The surface the binder covers on this target, a DUF1905 domain-containing protein from Chloroflexota, is formed by strands and the loops beside them. It is mixed in character, with an acidic side chain at one side, an arginine at another, and a glycine-rich loop with a proline between them. The DUF label marks a domain of unknown function, and the sequence shown may be one domain of a longer protein.

Target sequence: MSTTVEKTFVATVQIEGSFIFVALPFSPRQIWGARPRYRVAGTINGIPVSGTLGALQQDYFLRLSKAWLRDSGIEPGTHVTVQLTVISSDT

The binder was a nanobody, a single antibody domain that reaches its target mainly through three loops, CDR1, CDR2 and CDR3.

Starting binder: QVQLVESGGGVVQPGRSLRLSCAASGSSYPILVMGWYRQAPGKQRELVASIIVISGSTNYADSVKGRFTISRDNSKNTMYLQMNSLKPEDTAVYYCYAYAIPRANFDTDDADIYWGQGTQVTVSS

This is the structural model for those sequences.
């Protein structure tokens, strides 16, 4: 069983100190409904990613690891295409 | 864990087609993304195509757009790569992968990448 709602958006890979992330340009609540947390999966430039969205004052972001960034070959600060959907907590 | 078996590689002339298959088996876990990477001798592995299992959305490297098509059989855990209009530059070992949550990570939902053994595609006259 899966949700079919997927969001595709352009973002930049940002680095602030040791914190590597992409920010969501929309409210997850408006797309996927209210949830205690947003567990997501998808791709960045076709490269697989997953994680739980972090939140700060209504802004949401997906944190990335240094290893992921190194292996991706993506230059920080460049535009990337992000495709994300929520994954069921029951699956 | 997840086991991947590739097939369909071979030697073909430029302009011809091949269809790669990747069958996934083993433990029943959420497979989140499946896809193909390729590696030519002396080069780094590069993404060719991916498919997000939940949505069916696809991604392609610019070098293969319009020529390659990734698809998945809903009744089987099998993924395909249809490779049309093959060029010598497509010569490589093609690896299928699955990005999936292993049983040990169900509590954290941390996904891992599982790789096939690779299948050789050679495009030459």
């Amino acid at each position: 069983m899966s949700t079919t709602v997927e969001k595709t958006f352009v973002a930049t890979v940002q680095i602030e100190g040791s914190f590597i992330f992409v920010a969501l340009p929309f409210s997850p609540r408006q797309i996927w409904g209210a949830r205690p947390r947003y567990r997501v999966a998808g791709t960045i430039n076709g490269i697989p990613v997953s994680g739980t969205l972090g939140a700060l004052q209504q802004d949401y972001f997906l944190r990335l690891s240094k290893a992921w960034l190194r292996d991706s070959g993506i230059e920080p600060g460049t535009h990337v295409t992000v495709q994300l959907t929520v994954i069921s907590s029951d699956t | 864990q997840v086991q991947l078996v590739e097939s369909g590689g071979g030697v073909v002339q430029p302009g011809r087609s091949l269809r790669l298959s990747c069958a996934a088996s083993g433990s029943s876990y959420p497979i989140l993304v499946m896809g193909w990477y390729r590696q030519a001798p002396g080069k780094q592995r590069e993404l060719v195509a991916s498919i997000i299992v939940i949505s069916g959305s696809t991604n392609y490297a610019d070098s293969v757009k319009g020529r390659f098509t990734i698809s998945r059989d809903n009744s089987k855990n099998t993924m395909y790569l249809q490779m049309n209009s093959l060029k010598p530059e497509d010569t490589a070992v093609y690896y299928c992968y699955a990005y999936a949550i292993p049983r040990a990570n169900f509590d954290t939902d941390d996904a891992d990448i599982y790789w096939g053994q690779g299948t050789q595609v050679t495009v030459s006259s």

Numbering runs sequentially along each chain as shown, not by an antibody scheme. Structures and outcomes alike were computed, each verdict being a prediction drawn from the scoring of a modelled interface, and none was measured.

In the starting model, CDR2 of the binder faced target Glu6 through the hydroxyls of Ser55 and Ser57, while binder Ile54 lay against target Thr85 and Ile87. Binder Ile52 sat over target Gly42, Thr43 and Gln83. In CDR1, binder Leu32 covered target Ala41 and Ile87, and Val33 covered Gly42, Thr43 and Pro48. In CDR3, binder Tyr97 and Tyr99 rested on target Pro48, and binder Asp109 formed a salt bridge with target Arg39. Each mutant below was compared with the template, meaning the best predicted design at that point.

The first mutant carried Ser57 to Asn, in CDR2. Provided this edit was present, the binder's hold on the target was predicted to loosen, by a large margin, so the template stayed as it was. Ser57 had hydrogen-bonded to target Glu6. With Asn57, the model gave no placement reliable enough to read contacts from. Asn is also polar, so its greater size is a likelier problem than any loss of polarity.

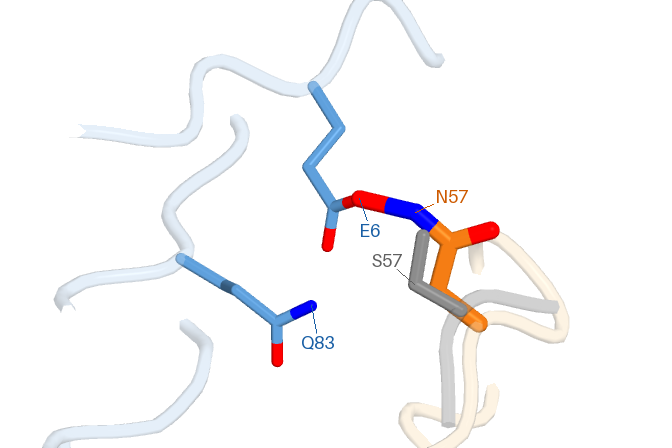
Ser57 to Asn beside target Glu6 and Gln83, with the old side chain in gray, the new one in orange and the target's residues in blue. Dashes in these pictures mark polar contacts in a single prediction; a bond that most other predictions lack is treated as absent in the text.

Next came Ile52 to Pro, also in CDR2. For the binder carrying this edit, the association with the target was predicted to be favored over the template, and Pro52 was carried forward. Ile52 had lain against target Gly42, Thr43 and Gln83; Pro52 made only marginal contact with Glu6, Thr43 and Gln83. The contacts therefore do not explain the gain. Proline's restricted backbone may have suited the loop, though that is only an inference.

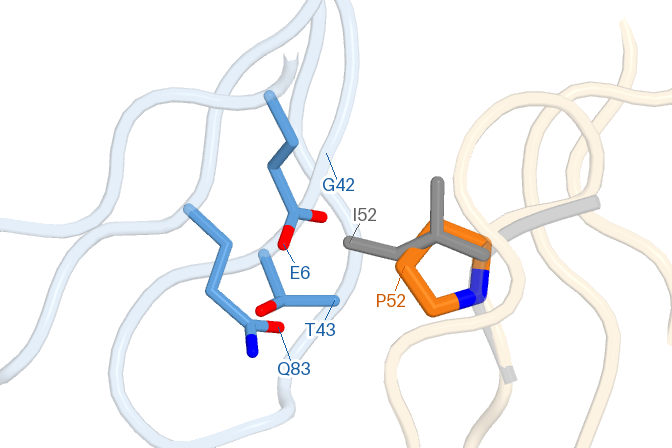
Ile52 to Pro beside target Glu6, Gly42, Thr43 and Gln83.

The following mutant had Asp109 to Ser, in CDR3. If this edit was applied to the binder, binding was predicted to go up, and Ser109 joined the template. In the template's model, Asp109 had been touching target Gly51 and Thr52, with hydrogen bonds to Thr52, instead of making the starting model's salt bridge with Arg39. Ser109 hydrogen-bonded to target Arg39 through its own backbone. Nearby, binder Phe106 settled against target Ile87 and Ser88, and the backbone of binder Asp107 also bonded to Arg39. The smaller, uncharged serine may have let CDR3 settle into this arrangement.

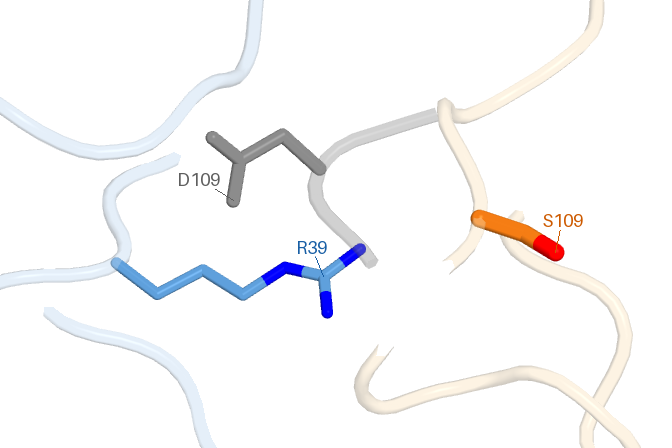
Asp109 to Ser near target Arg39, with the old binder laid onto the new pose.

Ile54 to Asn, in CDR2, was the next edit. After it, the binder was predicted to hold on to the target far more loosely than the template did, and Ile54 was kept. Ile54 had rested against target Thr85. The Asn54 model was too uncertain to show what replaced that contact. A plausible reason is that a polar amide is a poor substitute for a greasy side chain here.

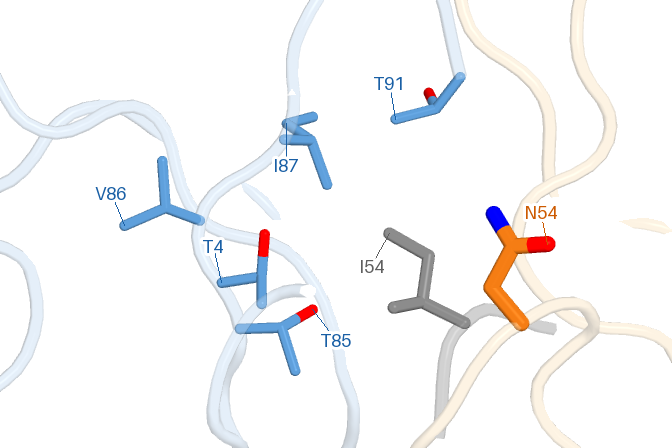
Ile54 to Asn near target Thr4, Thr85, Val86, Ile87 and Thr91, with the variant laid onto the earlier design's pose.

The same position was then changed from Ile54 to Tyr. As long as this edit was included, the binder was predicted to underperform the template by a wide margin, and it was not kept. Tyr54 still covered target Thr85 and added Ile87, so contact at the position itself grew. However, binder Phe106 lost its place against Ile87. The bulky ring may have crowded out Phe106, gaining one contact at the expense of another.

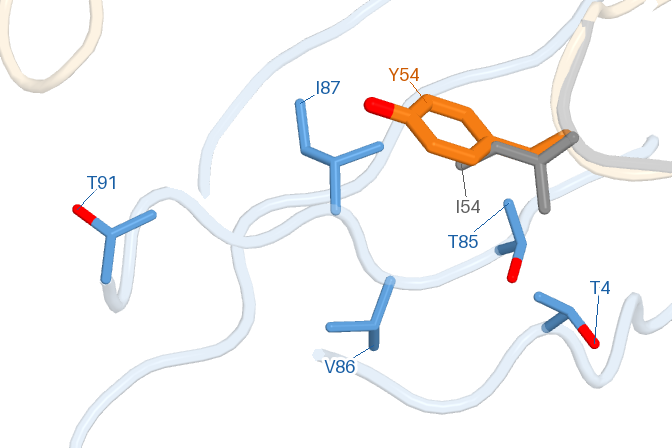
Ile54 to Tyr near target Thr4, Thr85, Val86, Ile87 and Thr91.

Another mutant carried Ser57 to Phe. Following this edit, the binder was predicted to bind the target much more weakly, and Ser57 stayed. The serine's hydrogen bond to target Glu6 was again what stood to be lost, and the model of Phe57 was not dependable enough to show any new contact. A large aromatic ring cannot replace that hydrogen bond beside an acidic residue, which probably counted against it.

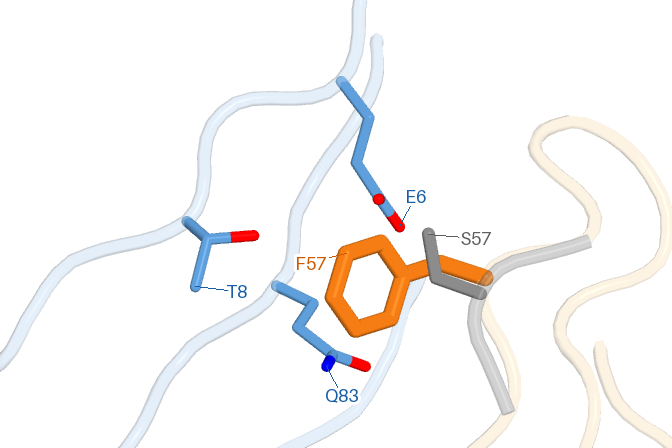
Ser57 to Phe near target Glu6, Thr8 and Gln83.

Attention moved two residues back in CDR2, with Ser55 to Ala. Provided this edit was present, the binder's hold on the target was predicted to loosen greatly, so the template was unchanged. Ser55 had both hydrogen-bonded to target Glu6 and rested against it. Ala55 came without a trustworthy placement. Alanine is close to serine in size but has no hydroxyl, so the missing hydrogen bond is the likely cause.

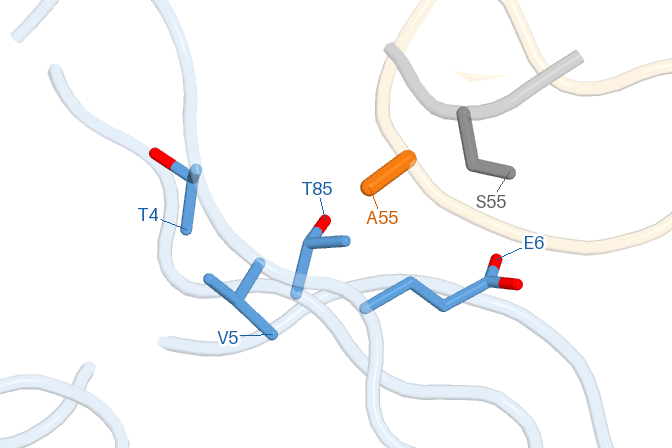
Ser55 to Ala near target Thr4, Val5, Glu6 and Thr85, with the variant laid onto the earlier design's pose.

In CDR3, the next edit was Ile113 to Met. For the binder carrying it, the association with the target was predicted to be favored over the template, and Met113 was carried forward. Ile113 had only grazed target Pro48, whereas Met113 lay firmly against it. Methionine is longer and more flexible than isoleucine, and that extra reach probably helped it cover the proline.

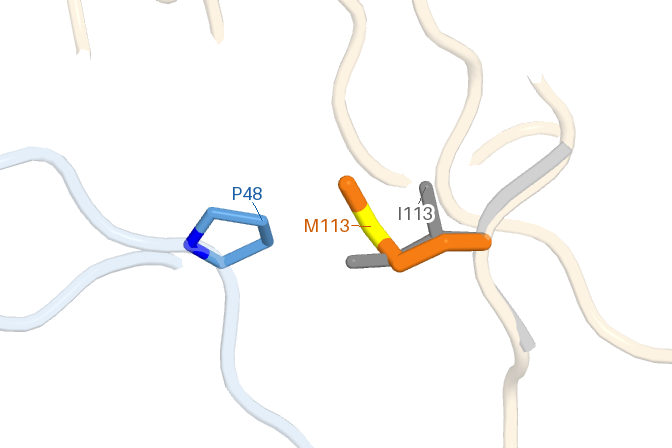
Ile113 to Met beside target Pro48.

Ile54 to Gly followed. If this edit was applied to the binder, binding was predicted to go down sharply, and Ile54 remained. In the current template, Ile54 lay against target Thr4 and Thr85. The Gly54 model could not be read with confidence. Glycine has no side chain with which to cover those threonines, which likely left the spot poorly filled.

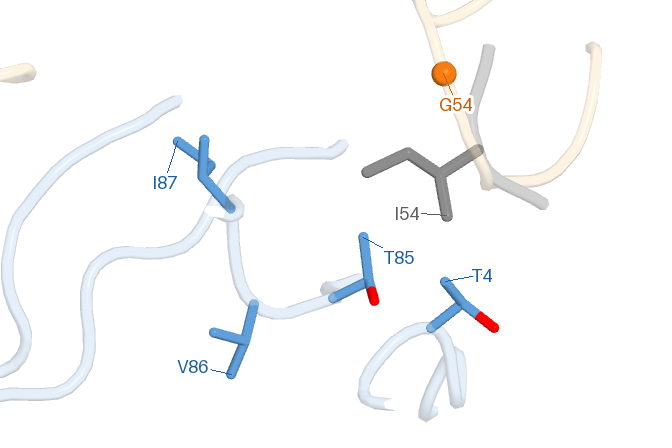
Ile54 to Gly near target Thr4, Thr85, Val86 and Ile87.

The next mutant had Asp107 to Gln, in CDR3. After this edit, the binder was predicted to hold on to the target more loosely than the template did, and Asp107 was retained. The backbone of Asp107 had hydrogen-bonded to target Arg39. With Gln107 that bond was gone, leaving only slight contact with Arg39 and Ser89. Replacing a negative charge with a neutral amide near an arginine may also have cost something.

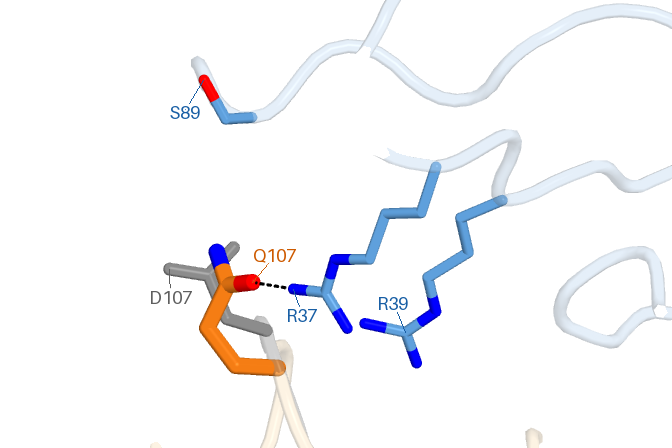
Asp107 to Gln near target Arg37, Arg39 and Ser89.

Ser109 to Asp then restored the starting residue at that position, now in the improved template. As long as this edit was included, the binder was predicted to underperform the template, and Ser109 stayed. Asp109 formed a salt bridge with target Arg39, made hydrogen bonds to Ser50 and Thr52, and touched Gly51. The backbone of binder Thr108 also bonded to Arg39. Against these gains, binder Phe106 lost its contacts with target Ser88 and Ser89. That loss may have mattered, but the contacts do not clearly account for the result.

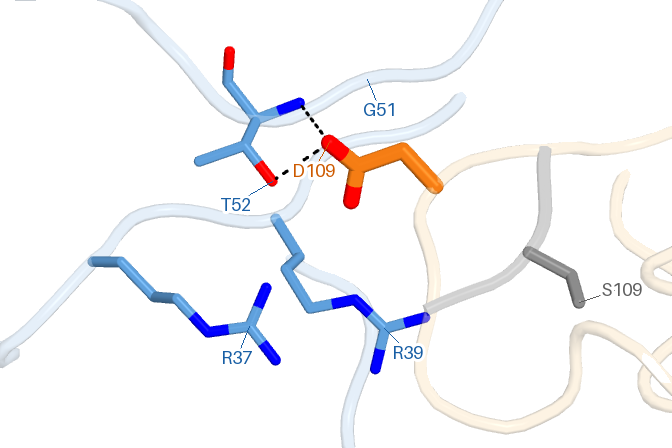
Ser109 to Asp near target Arg37, Arg39, Gly51 and Thr52, with the old binder laid onto the new pose.

Ser55 to Val returned to the CDR2 serine facing target Glu6. Following this edit, the binder was predicted to bind the target much more weakly, and the template kept Ser55. The hydrogen bond and close contact with Glu6 were again at stake, and the model offered no secure view of Val55. Like alanine, valine has no hydroxyl to offer the acidic side chain, which fits the earlier result here.

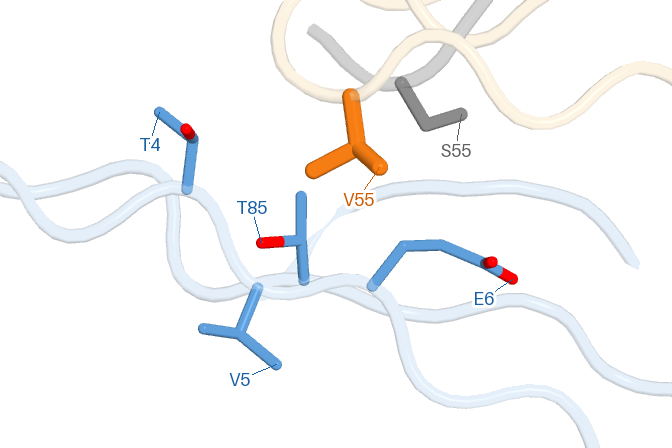
Ser55 to Val near target Thr4, Val5, Glu6 and Thr85.

The next edit was Tyr99 to Met, in CDR3. Provided it was present, the binder's hold on the target was predicted to loosen, and Tyr99 was kept. Tyr99 had covered target Pro48, Val49 and Ser50 while hydrogen-bonding to both the side chain and the backbone of Ser50. Met99 covered the same three residues but made neither hydrogen bond. The loss of the tyrosine's hydroxyl is the simplest explanation.

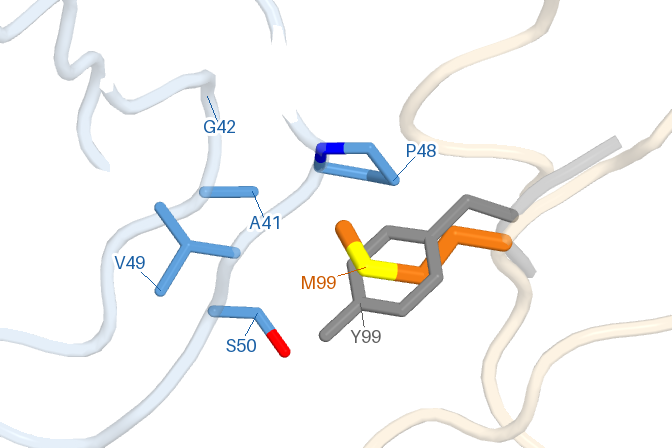
Tyr99 to Met near target Ala41, Gly42, Pro48, Val49 and Ser50.

Ser57 to Lys brought a positive charge toward target Glu6. For the binder carrying this edit, the association with the target was predicted to be disfavored relative to the template, so Ser57 remained. Lys57 exchanged the serine's hydrogen bond for a salt bridge with Glu6, and its backbone bonded to target Gln83. These contacts look favorable and do not explain the drop; the cost of fitting a long side chain is one possibility.

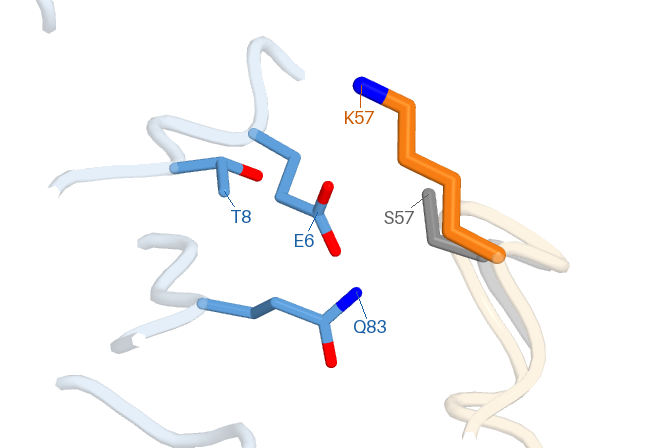
Ser57 to Lys near target Glu6, Thr8 and Gln83.

Two edits were then made together, Pro30 to Gln in CDR1 and Ile54 to Ala in CDR2. If both were applied to the binder, binding was predicted to go up, and both entered the template. Pro30 had scarcely met target Thr91. Gln30 hydrogen-bonded to the backbone of target Ser88 and Asp90 and lay against Ser89 and Asp90. Ala54 kept only a light touch on Thr85, where Ile54 had covered Thr4 and Thr85. Elsewhere, binder Arg103 gained a salt bridge with target Asp90 and contact with Thr91, while binder Val33 lost Thr43. The new polar and charged contacts may explain the gain, but neither edit was tested alone, so the credit cannot be divided.

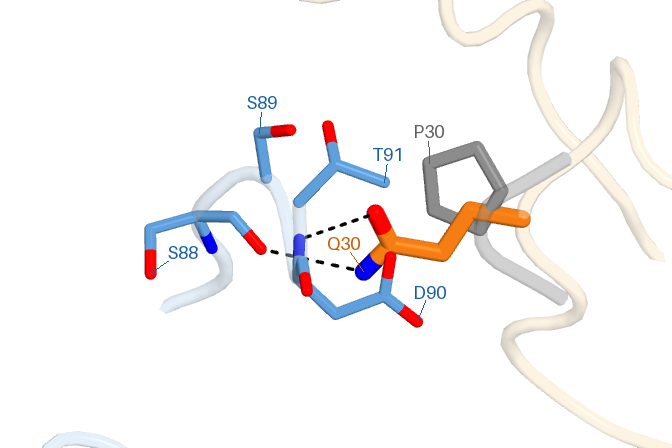
Pro30 to Gln near target Ser88, Ser89, Asp90 and Thr91.

Ser57 to Pro was tried on that template. After this edit, the binder was predicted to hold on to the target more loosely than the template did, and Ser57 was kept. Pro57 lay against target Glu6 and Gln83, and its backbone bonded to Gln83. But the serine's bond to Glu6 was gone, and neighboring Ser55 lost both its hydrogen bond and its contact with Glu6. Losing both serine hydroxyls from the acidic side chain probably outweighed the added contact.

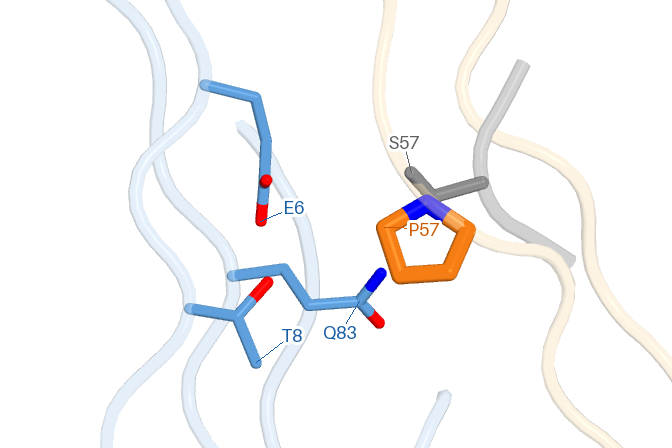
Ser57 to Pro near target Glu6, Thr8 and Gln83.

The best predicted design was therefore the template carrying Gln30, Pro52, Ala54, Ser109 and Met113, and its predicted binding was far better than the starting binder's.

Final binder: QVQLVESGGGVVQPGRSLRLSCAASGSSYQILVMGWYRQAPGKQRELVASIPVASGSTNYADSVKGRFTISRDNSKNTMYLQMNSLKPEDTAVYYCYAYAIPRANFDTSDADMYWGQGTQVTVSS

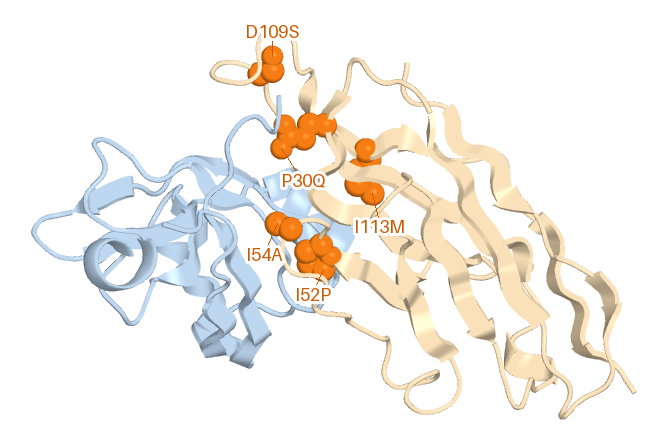
The whole final complex, with the target in pale blue, the binder in pale orange and the side chains that differ from the start as orange spheres.

For this target, the predictions favor a binder that meets Glu6 with small hydroxyl side chains. Ser55 and Ser57 filled that role, and every replacement tried at either position was predicted to be weaker, even a lysine that formed a salt bridge. Around target Pro48, they favor broad contact from Tyr97, Tyr99 and a flexible Met113, with the hydroxyl of Tyr99 also reaching Ser50.

At Arg39, an added salt bridge was not enough: Ser109 was preferred to Asp109 in both directions of the exchange, while neighboring Asp107 was preferred to Gln. Phe106 resting on Ile87, Ser88 and Ser89 seems worth protecting. Near Ser88 to Thr91, a polar Gln30 and a positive Arg103 suit the exposed backbone and Asp90, though that evidence comes from a paired edit.

Position 54 calls for caution. Asn, Tyr and Gly were all predicted to be much weaker than Ile, and Ala was acceptable only alongside Gln30, so its own effect remains unknown. Pro52 was favored without a clear contact to explain it. Overall, the predictions advise against bulk at position 57, loss of the hydroxyl at 55 or 99, and judging an edit only by the contacts it adds.